# Substitutions in a minibinder against a Leptospira DUF3052 protein

Our target is a DUF3052 family protein from Leptospira: MSAGYSGKPLVEKLGIKERMFLHFINLPSKDFTKTWGTFPKEIQIVDKPKKDLDLIHFFTTSSEEYRKKLPKLMGLIKPSGMIWISWPKKTSKIPTDMNENLIRDFALELGLVDIKVCAVDEIWSGLKLVIRKENR

We start from this 75-residue minibinder: EEEEETEEEEEAAAELMYSEEGFDAFIAYINKIRGNRYSSYEYADVHKRWELFRKYRPVVIRFVRERLERERERQ

Folding the sequences together gives this model.
């Protein structure tokens, strides 16, 4: 049985849908999303923090920054919204104190839950967080 | 494994992991259908629960689908 590659573009794996309000924090480069596939119609990328966002994608190598910002970000998404946390893969050799277990533990303390993990690219992992149903 | 999970199923599976009643029910389910002898106490650590859910992902999703269907039928 051969290993299968997902045929889905990253934009679909991240759950980006029509008319969503998106916000990126510490995006690795201006053109970073260029390889994610075609964005759905009427996407609005918000440059400044605002309330009622559908999706925030927060890149960081620092657990201090993660813990400092995540509570604020939780207050900015819709009840049905999501926060993707991205941190460097171990194989990237980029120094970081971030890891999946650390991200999960703090998210749970705040009333978020992690739903799934996916690779964003060769360097970055992503973990999807949502507000627990009882906290919506 | 190429089977597509819905977002509802993904969220329900995650909530099951962090619900003590839900996780106990899943442990009983997998022990019954696969002949395992897992104990909920062995999996009090949420990180070990994730390891288990990844190992048996199709079984987790099937269990979750059945629970969601029963809830919809009750209205």
């Amino acid at each position: 049985m051969s290993a299968g590659y997902s045929g889905k573009p990253l934009v679909e794996k991240l759950g980006i849908k029509e008319r969503m309000f998106l916000h990126f924090i510490n995006l690795p480069s201006k053109d970073f999303t260029k390889t994610w596939g075609t964005f759905p119609k009427e996407i609005q990328i918000v440059d400044k923090p605002k309330k009622d966002l559908d999706l925030i994608h927060f890149f960081t190598t620092s657990s201090e920054e993660y813990r400092k910002k995540l509570p604020k970000l939780m207050g900015l998404i819709k009840p049905s919204g999501m926060i993707w946390i991205s941190w460097p893969k171990k194989t990237s050799k980029i120094p970081t104190d971030m890891n999946e277990n650390l991200i999960r533990d703090f998210a749970l303390e705040l009333g978020l839950v992690d739903i799934k993990v996916c690779a964003v690219d060769e360097i970055w992992s992503g973990l999807k967080l949502v507000i627990r149903k009882e906290n919506r | 494994e190429e089977e597509e999970e819905t977002e509802e199923e993904e969220e329900a599976a995650a909530e099951l992991m962090y619900s003590e009643e839900g996780f106990d029910a899943f442990i009983a389910y997998i022990n019954k259908i696969r002949g395992n002898r897992y104990s909920s106490y062995e999996y009090a650590d949420v990180h070990k629960r994730w390891e288990l859910f990844r190992k048996y992902r199709p079984v987790v999703i099937r269990f979750v689908r059945e629970r969601l269907e029963r809830e919809r039928e009750r209205q």

All the structures and binding effects here are computed predictions, not measurements.

## Glu7→Tyr and Tyr18→Ile

We begin in the binder's helix 1, where Glu7 forms a salt bridge with target Lys17, and Tyr18 rests against target Leu108 and Val113 while hydrogen-bonding to Asp114. With Glu7→Tyr and Tyr18→Ile, computed binding goes down. No reliable pose emerges, and we cannot separate the two substitutions.

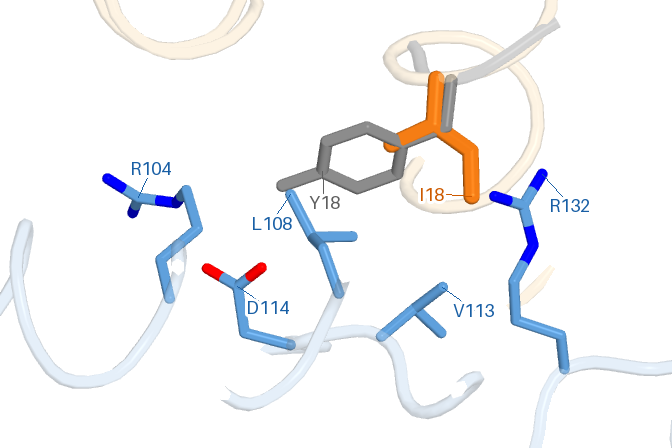
Tyr18→Ile overlaid on the earlier pose, with the old side chain gray, the new one orange, and target residues including Leu108, Val113 and Asp114 blue. Throughout, dashed lines are the polar contacts of just the one model drawn; the description keeps to bonds found in a majority of the models.

## Glu11→Phe

On the same helix, Glu11 pairs with target Arg136. The calculation disfavors Glu11→Phe and cannot place the mutant with confidence. Perhaps the rigid ring fits poorly here.

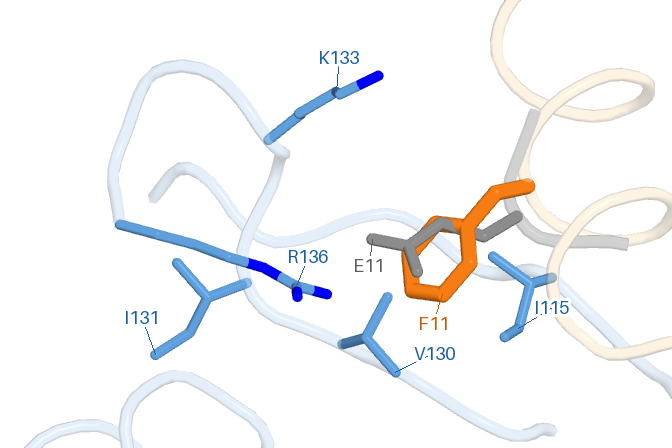
Glu11→Phe beside target Ile115, Lys133 and Arg136.

## Ala14→Arg

A turn along, Ala14 sits against target Ile115. When we try Ala14→Arg, computed binding falls. The pose is uncertain, but a long side chain may simply lack room.

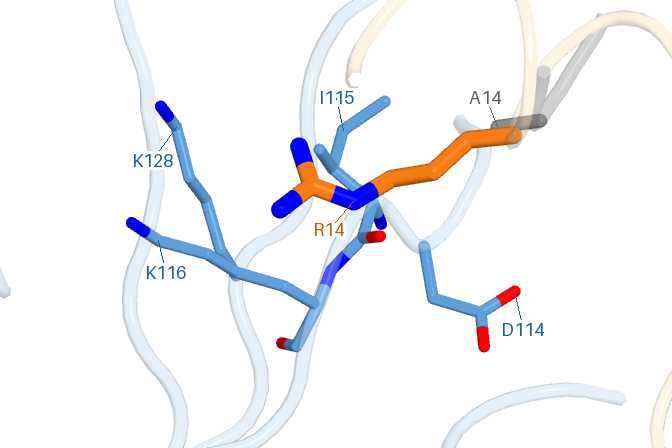
Ala14→Arg overlaid on the earlier pose, near target Ile115 and Lys116.

## Trp50→Met

Over in helix 4, Trp50 touches target Arg104, Asp114 and Ile115, with a hydrogen bond to Asp114. Trp50→Met sends computed binding sharply up, and this mutant becomes the baseline.

Met50 keeps only the Arg104 contact, but binder Arg57 now hydrogen-bonds to the backbone of target Ile115, and binder Tyr18 settles against Asp114. A slimmer, flexible side chain probably lets its neighbors seat better.

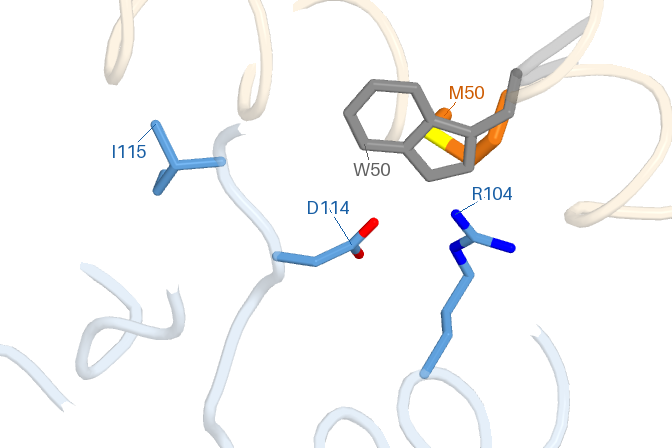
Trp50→Met with target Arg104, Asp114 and Ile115.

## Pro58→Lys

Pro58, also in helix 4, makes no lasting contact with the target. Pro58→Lys is strongly disfavored by the calculation, leaving no dependable pose. Contacts don't explain this; the proline may shape the binder itself.

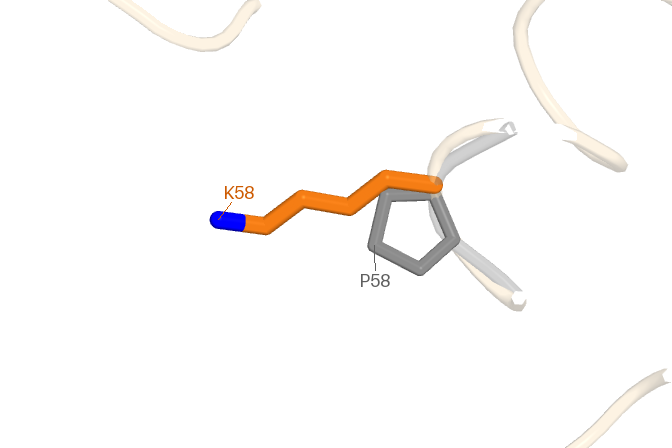
Pro58→Lys overlaid on the earlier pose, with no target residue near enough to draw.

## Glu7→Leu and Glu15→Phe

In helix 1, Glu7 pairs with target Lys17, and Glu15 leans on target Lys133. Combine Glu7→Leu with Glu15→Phe, and computed binding drops steeply, with no clear placement. Removing acids beside lysines may be costly, though either substitution could be responsible.

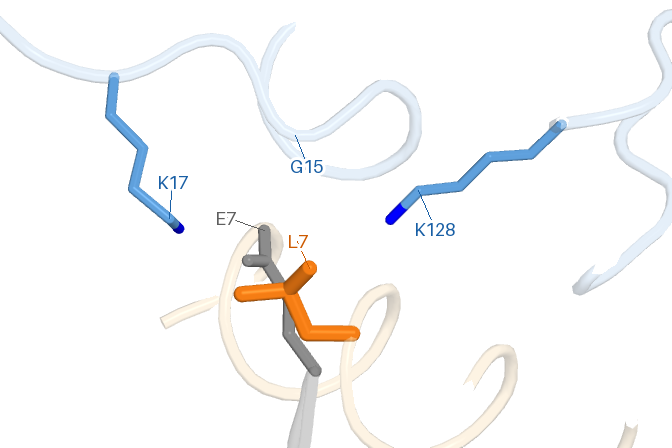
Glu7→Leu overlaid on the earlier pose, near target Lys17 and Lys128.

## Tyr18→His

Binder Tyr18 now hydrogen-bonds to target Arg104 and Asp114 and lies against Leu108, Val113 and Asp114. The calculation favors Tyr18→His, so we carry it forward. His18 retains the Leu108 and Val113 contacts and the bond to Asp114, suggesting that a smaller polar ring does the job with an easier fit.

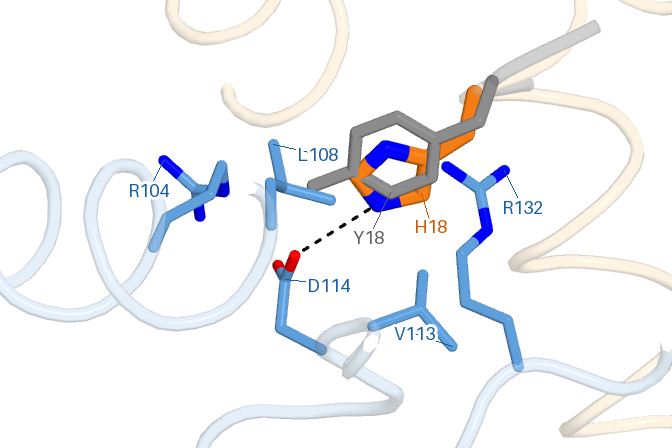
Tyr18→His with target Leu108, Val113 and Asp114.

## His47→Tyr

From helix 4, His47 hydrogen-bonds to target Asn101, Arg104 and Asp105. With His47→Tyr, computed binding goes far down. Tyr47 still touches Asn101 and bonds to Asp105, but both it and binder Val46 lose Arg104. The larger ring seems ill suited to this polar cluster.

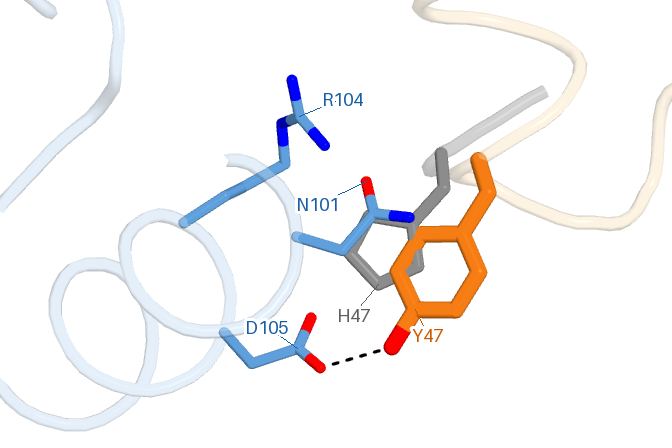
His47→Tyr with target Asn101, Arg104 and Asp105.

## Ala12→Glu and Arg54→Tyr

Ala12 in helix 1 has no stable partner, while Arg54 in helix 4 pairs with target Glu100 but sits near the positive target Arg104. We make Ala12→Glu and Arg54→Tyr. Computed binding goes up, and both join the baseline.

Glu12 forms a salt bridge with target Lys133. Tyr54 hydrogen-bonds to target Asp114 and the backbone of Ile115 and Lys116, and lies against Ile115, Lys116, Val117 and Leu127. Binder Phe53 also reaches Ile115, although binder Glu10 loses Lys116 and His18 loses its Asp114 bond. New contacts and reduced repulsion at position 54 plausibly help, but neither substitution gets sole credit.

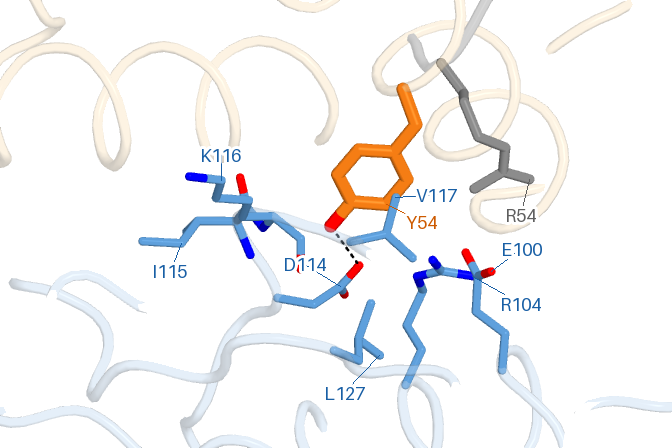
Arg54→Tyr with target Glu100, Arg104, Asp114, Ile115 and Lys116.

## Glu7→Ser and Arg57→Asp

Binder Glu7 now just grazes target Ser80. Arg57, in helix 4, bonds to the target's Ile115 backbone and touches Lys116 despite their like charges. The mutant with Glu7→Ser and Arg57→Asp is heavily disfavored by the calculation and has no trustworthy pose. Aspartate cannot donate arginine's hydrogen bond, which may matter, but the effects are entangled.

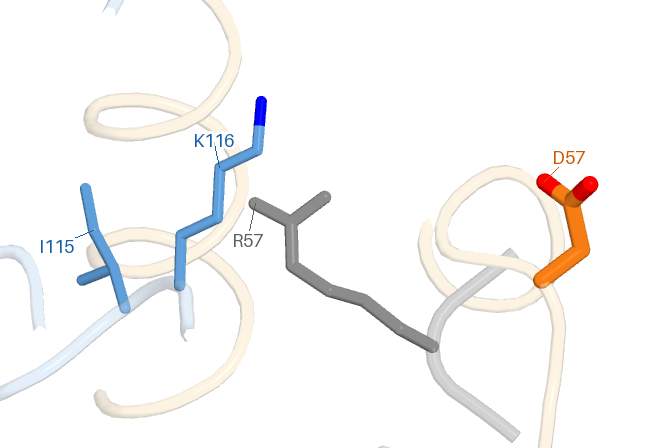
Arg57→Asp overlaid on the earlier pose, near target Ile115 and Lys116.

## Glu12→Arg

Glu12→Arg reverses the binder charge that pairs with target Lys133. Computed binding declines. Arg12 finds no steady partner, and binder Phe53 leaves target Ile115. This suggests that the acid is useful beside that lysine.

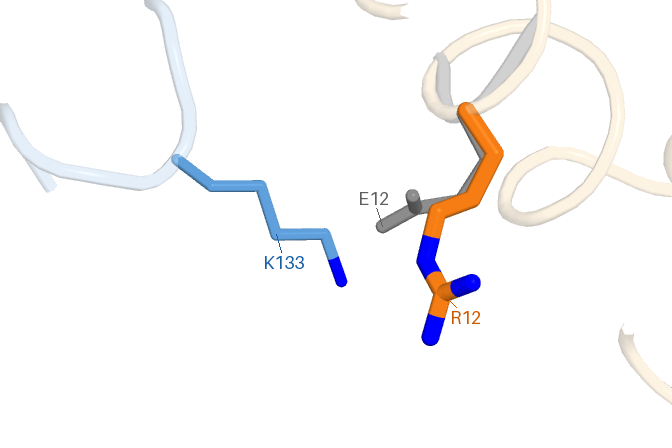
Glu12→Arg with target Lys133.

## Glu11→Gln and Tyr54→Ile

Binder Glu11 pairs with target Arg136, and Tyr54 lies along the target strand from Asp114 to Val117. Together, Glu11→Gln and Tyr54→Ile lower computed binding.

Gln11 touches target Ile115, Val130 and Lys133 and bonds to the Ile131 backbone, while Ile54 only brushes target Glu100 and Val117. Losing the tyrosine's ring and hydroxyl is the likelier cause, though this mutant doesn't isolate it.

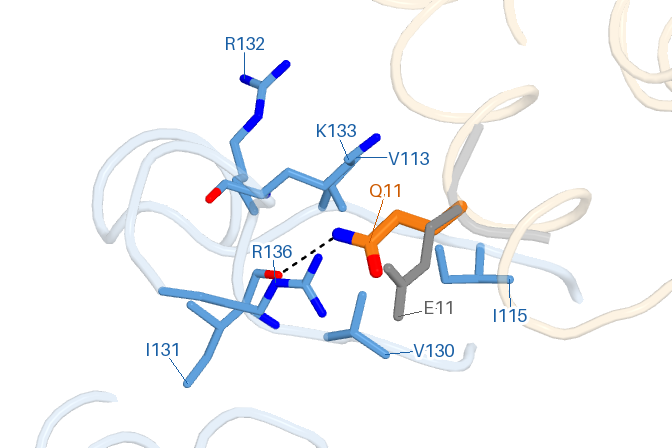
Glu11→Gln with target Ile115, Val130, Ile131, Lys133 and Arg136.

## Arg57→Gly

Arg57→Gly removes the binder side chain that meets target Lys116 and the Ile115 backbone. The calculation strongly disfavors it. Gly57 makes no lasting contact, and binder Glu10 loses target Ile115 and Lys128. The missing hydrogen bond probably matters, and glycine may also loosen the helix.

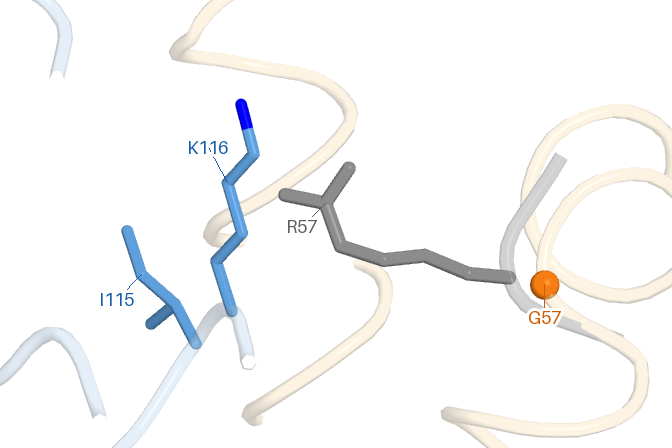
Arg57→Gly with target Ile115 and Lys116.

## Glu11→Ile

What about Glu11→Ile, replacing the binder's partner for target Arg136? Computed binding is essentially unchanged, and the baseline keeps glutamate. Ile11 only skims target Ile115, Val130, Lys133 and Arg136. The salt bridge looks dispensable, so phenylalanine's earlier trouble may have been its shape.

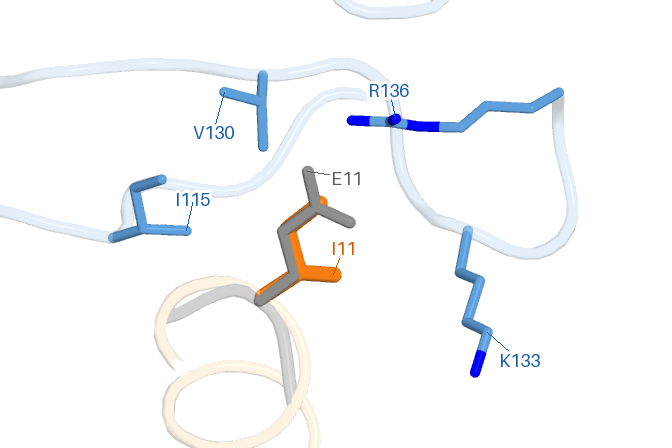
Glu11→Ile with target Ile115, Val130, Lys133 and Arg136.

## Glu10→Lys and Ala14→Leu

In helix 1, Glu10 and Ala14 both touch target Ile115, and Glu10 pairs with target Lys128. With Glu10→Lys and Ala14→Leu, computed binding plunges, and the pose is unresolved. Charge repulsion, crowding or both could be at work.

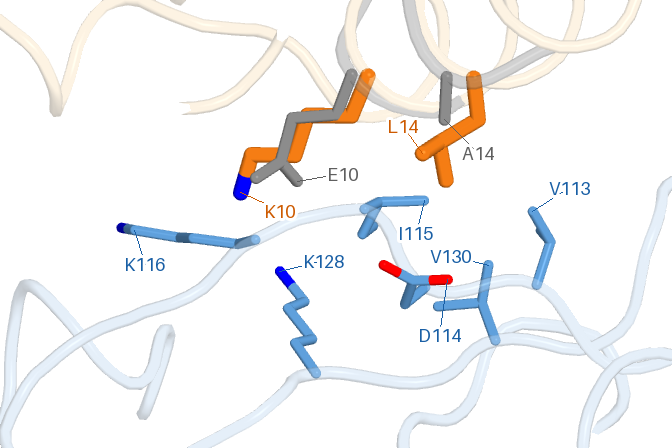
Glu10→Lys and Ala14→Leu overlaid on the earlier pose, near target Ile115 and Lys128.

## Met50→Gln

Binder Met50 rests on target Arg104 and Asp114. Met50→Gln, similar in size but polar, is strongly disfavored by the calculation. Gln50 touches only Arg104, while binder His47 and Phe53 lose their packing against Arg104 and Ile115, respectively. Methionine's nonpolar character appears to matter.

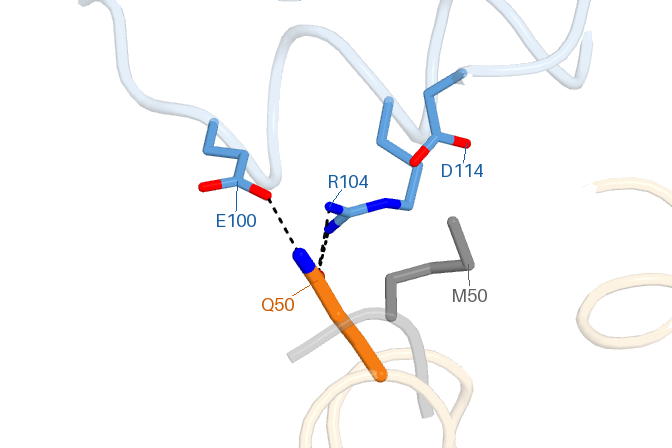
Met50→Gln with target Glu100, Arg104 and Asp114.

## Ala14→Ile

Ala14→Ile enlarges the binder side chain facing target Ile115. Computed binding goes down sharply. Ile14 touches both target Val113 and Ile115, but binder Glu12 loses its salt bridge and Phe53 its contact. The extra bulk may prop the surfaces apart, as we suspected for arginine.

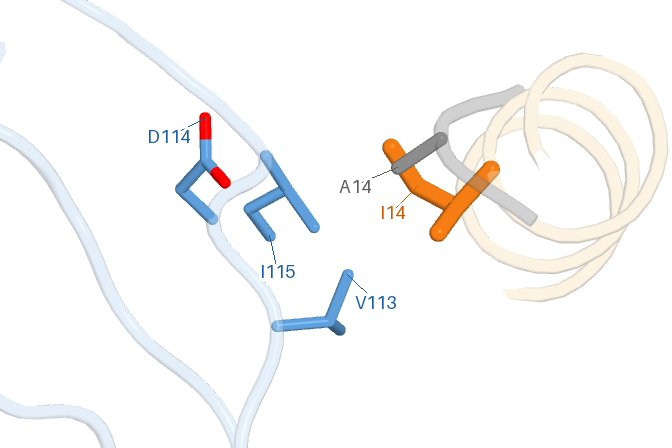
Ala14→Ile with target Val113, Asp114 and Ile115.

## His47→Asn

We return to binder His47 and its target partners Asn101, Arg104 and Asp105. His47→Asn leaves computed binding about level, so histidine stays. Asn47 touches Asn101 and still bonds to Arg104 and Asp105. A compact polar side chain seems sufficient.

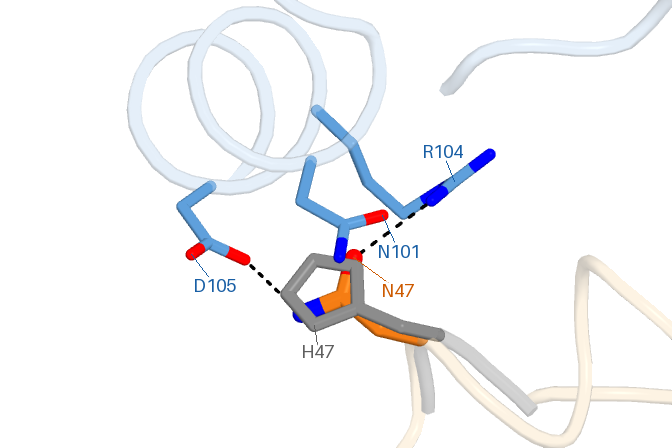
His47→Asn with target Asn101, Arg104 and Asp105.

## Met50→Lys

Met50→Lys puts a positive charge where the binder meets target Arg104 and Asp114. The calculation disfavors this mutant by a wide margin and finds no convincing pose. Repulsion from Arg104 may add to the cost of polarity that glutamine suggested.

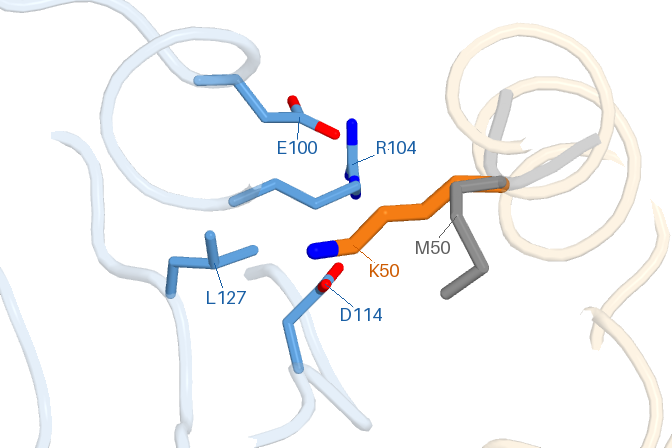
Met50→Lys overlaid on the earlier pose, near target Glu100, Arg104 and Asp114.

## What this target wants

The best design carries Ala12→Glu, Tyr18→His, Trp50→Met and Arg54→Tyr, with a confidently predicted interface and computed binding far above the start.

Its sequence is: EEEEETEEEEEEAAELMHSEEGFDAFIAYINKIRGNRYSSYEYADVHKRMELFYKYRPVVIRFVRERLERERERQ

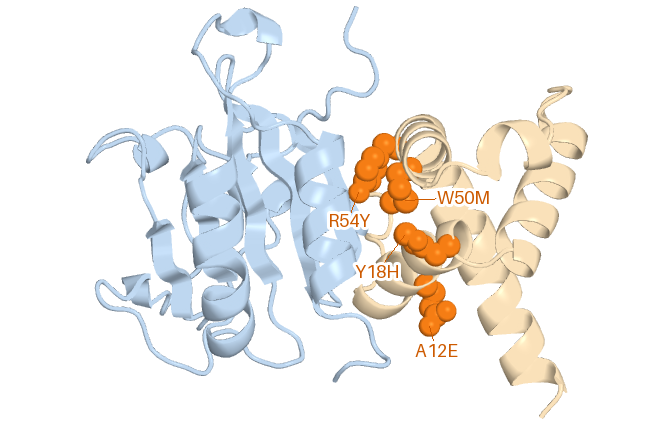
The final complex, with the target pale blue, the binder pale orange and the substituted side chains as orange spheres.

The predictions favor helices 1 and 4 fitting closely around the target strand at Asp114, Ile115 and Lys116. On helix 4, they prefer a compact hydrogen-bonding residue at 47, flexible, nonpolar methionine at 50, and tyrosine at 54 and arginine at 57 to reach the target backbone. On helix 1, they favor tiny alanine at 14, histidine at 18 against target Leu108, and acids at 12 and possibly 10, facing target Lys133 and Lys128. Position 11 accepts glutamate or isoleucine.

They disfavor bulk at binder position 14, phenylalanine at 11, arginine at 12, tyrosine at 47, a bulky or polar residue at 50, and the tested replacements of Arg57 and Pro58. In these models, a side chain that leaves its neighbors well seated can be worth more than one that touches more of the target itself.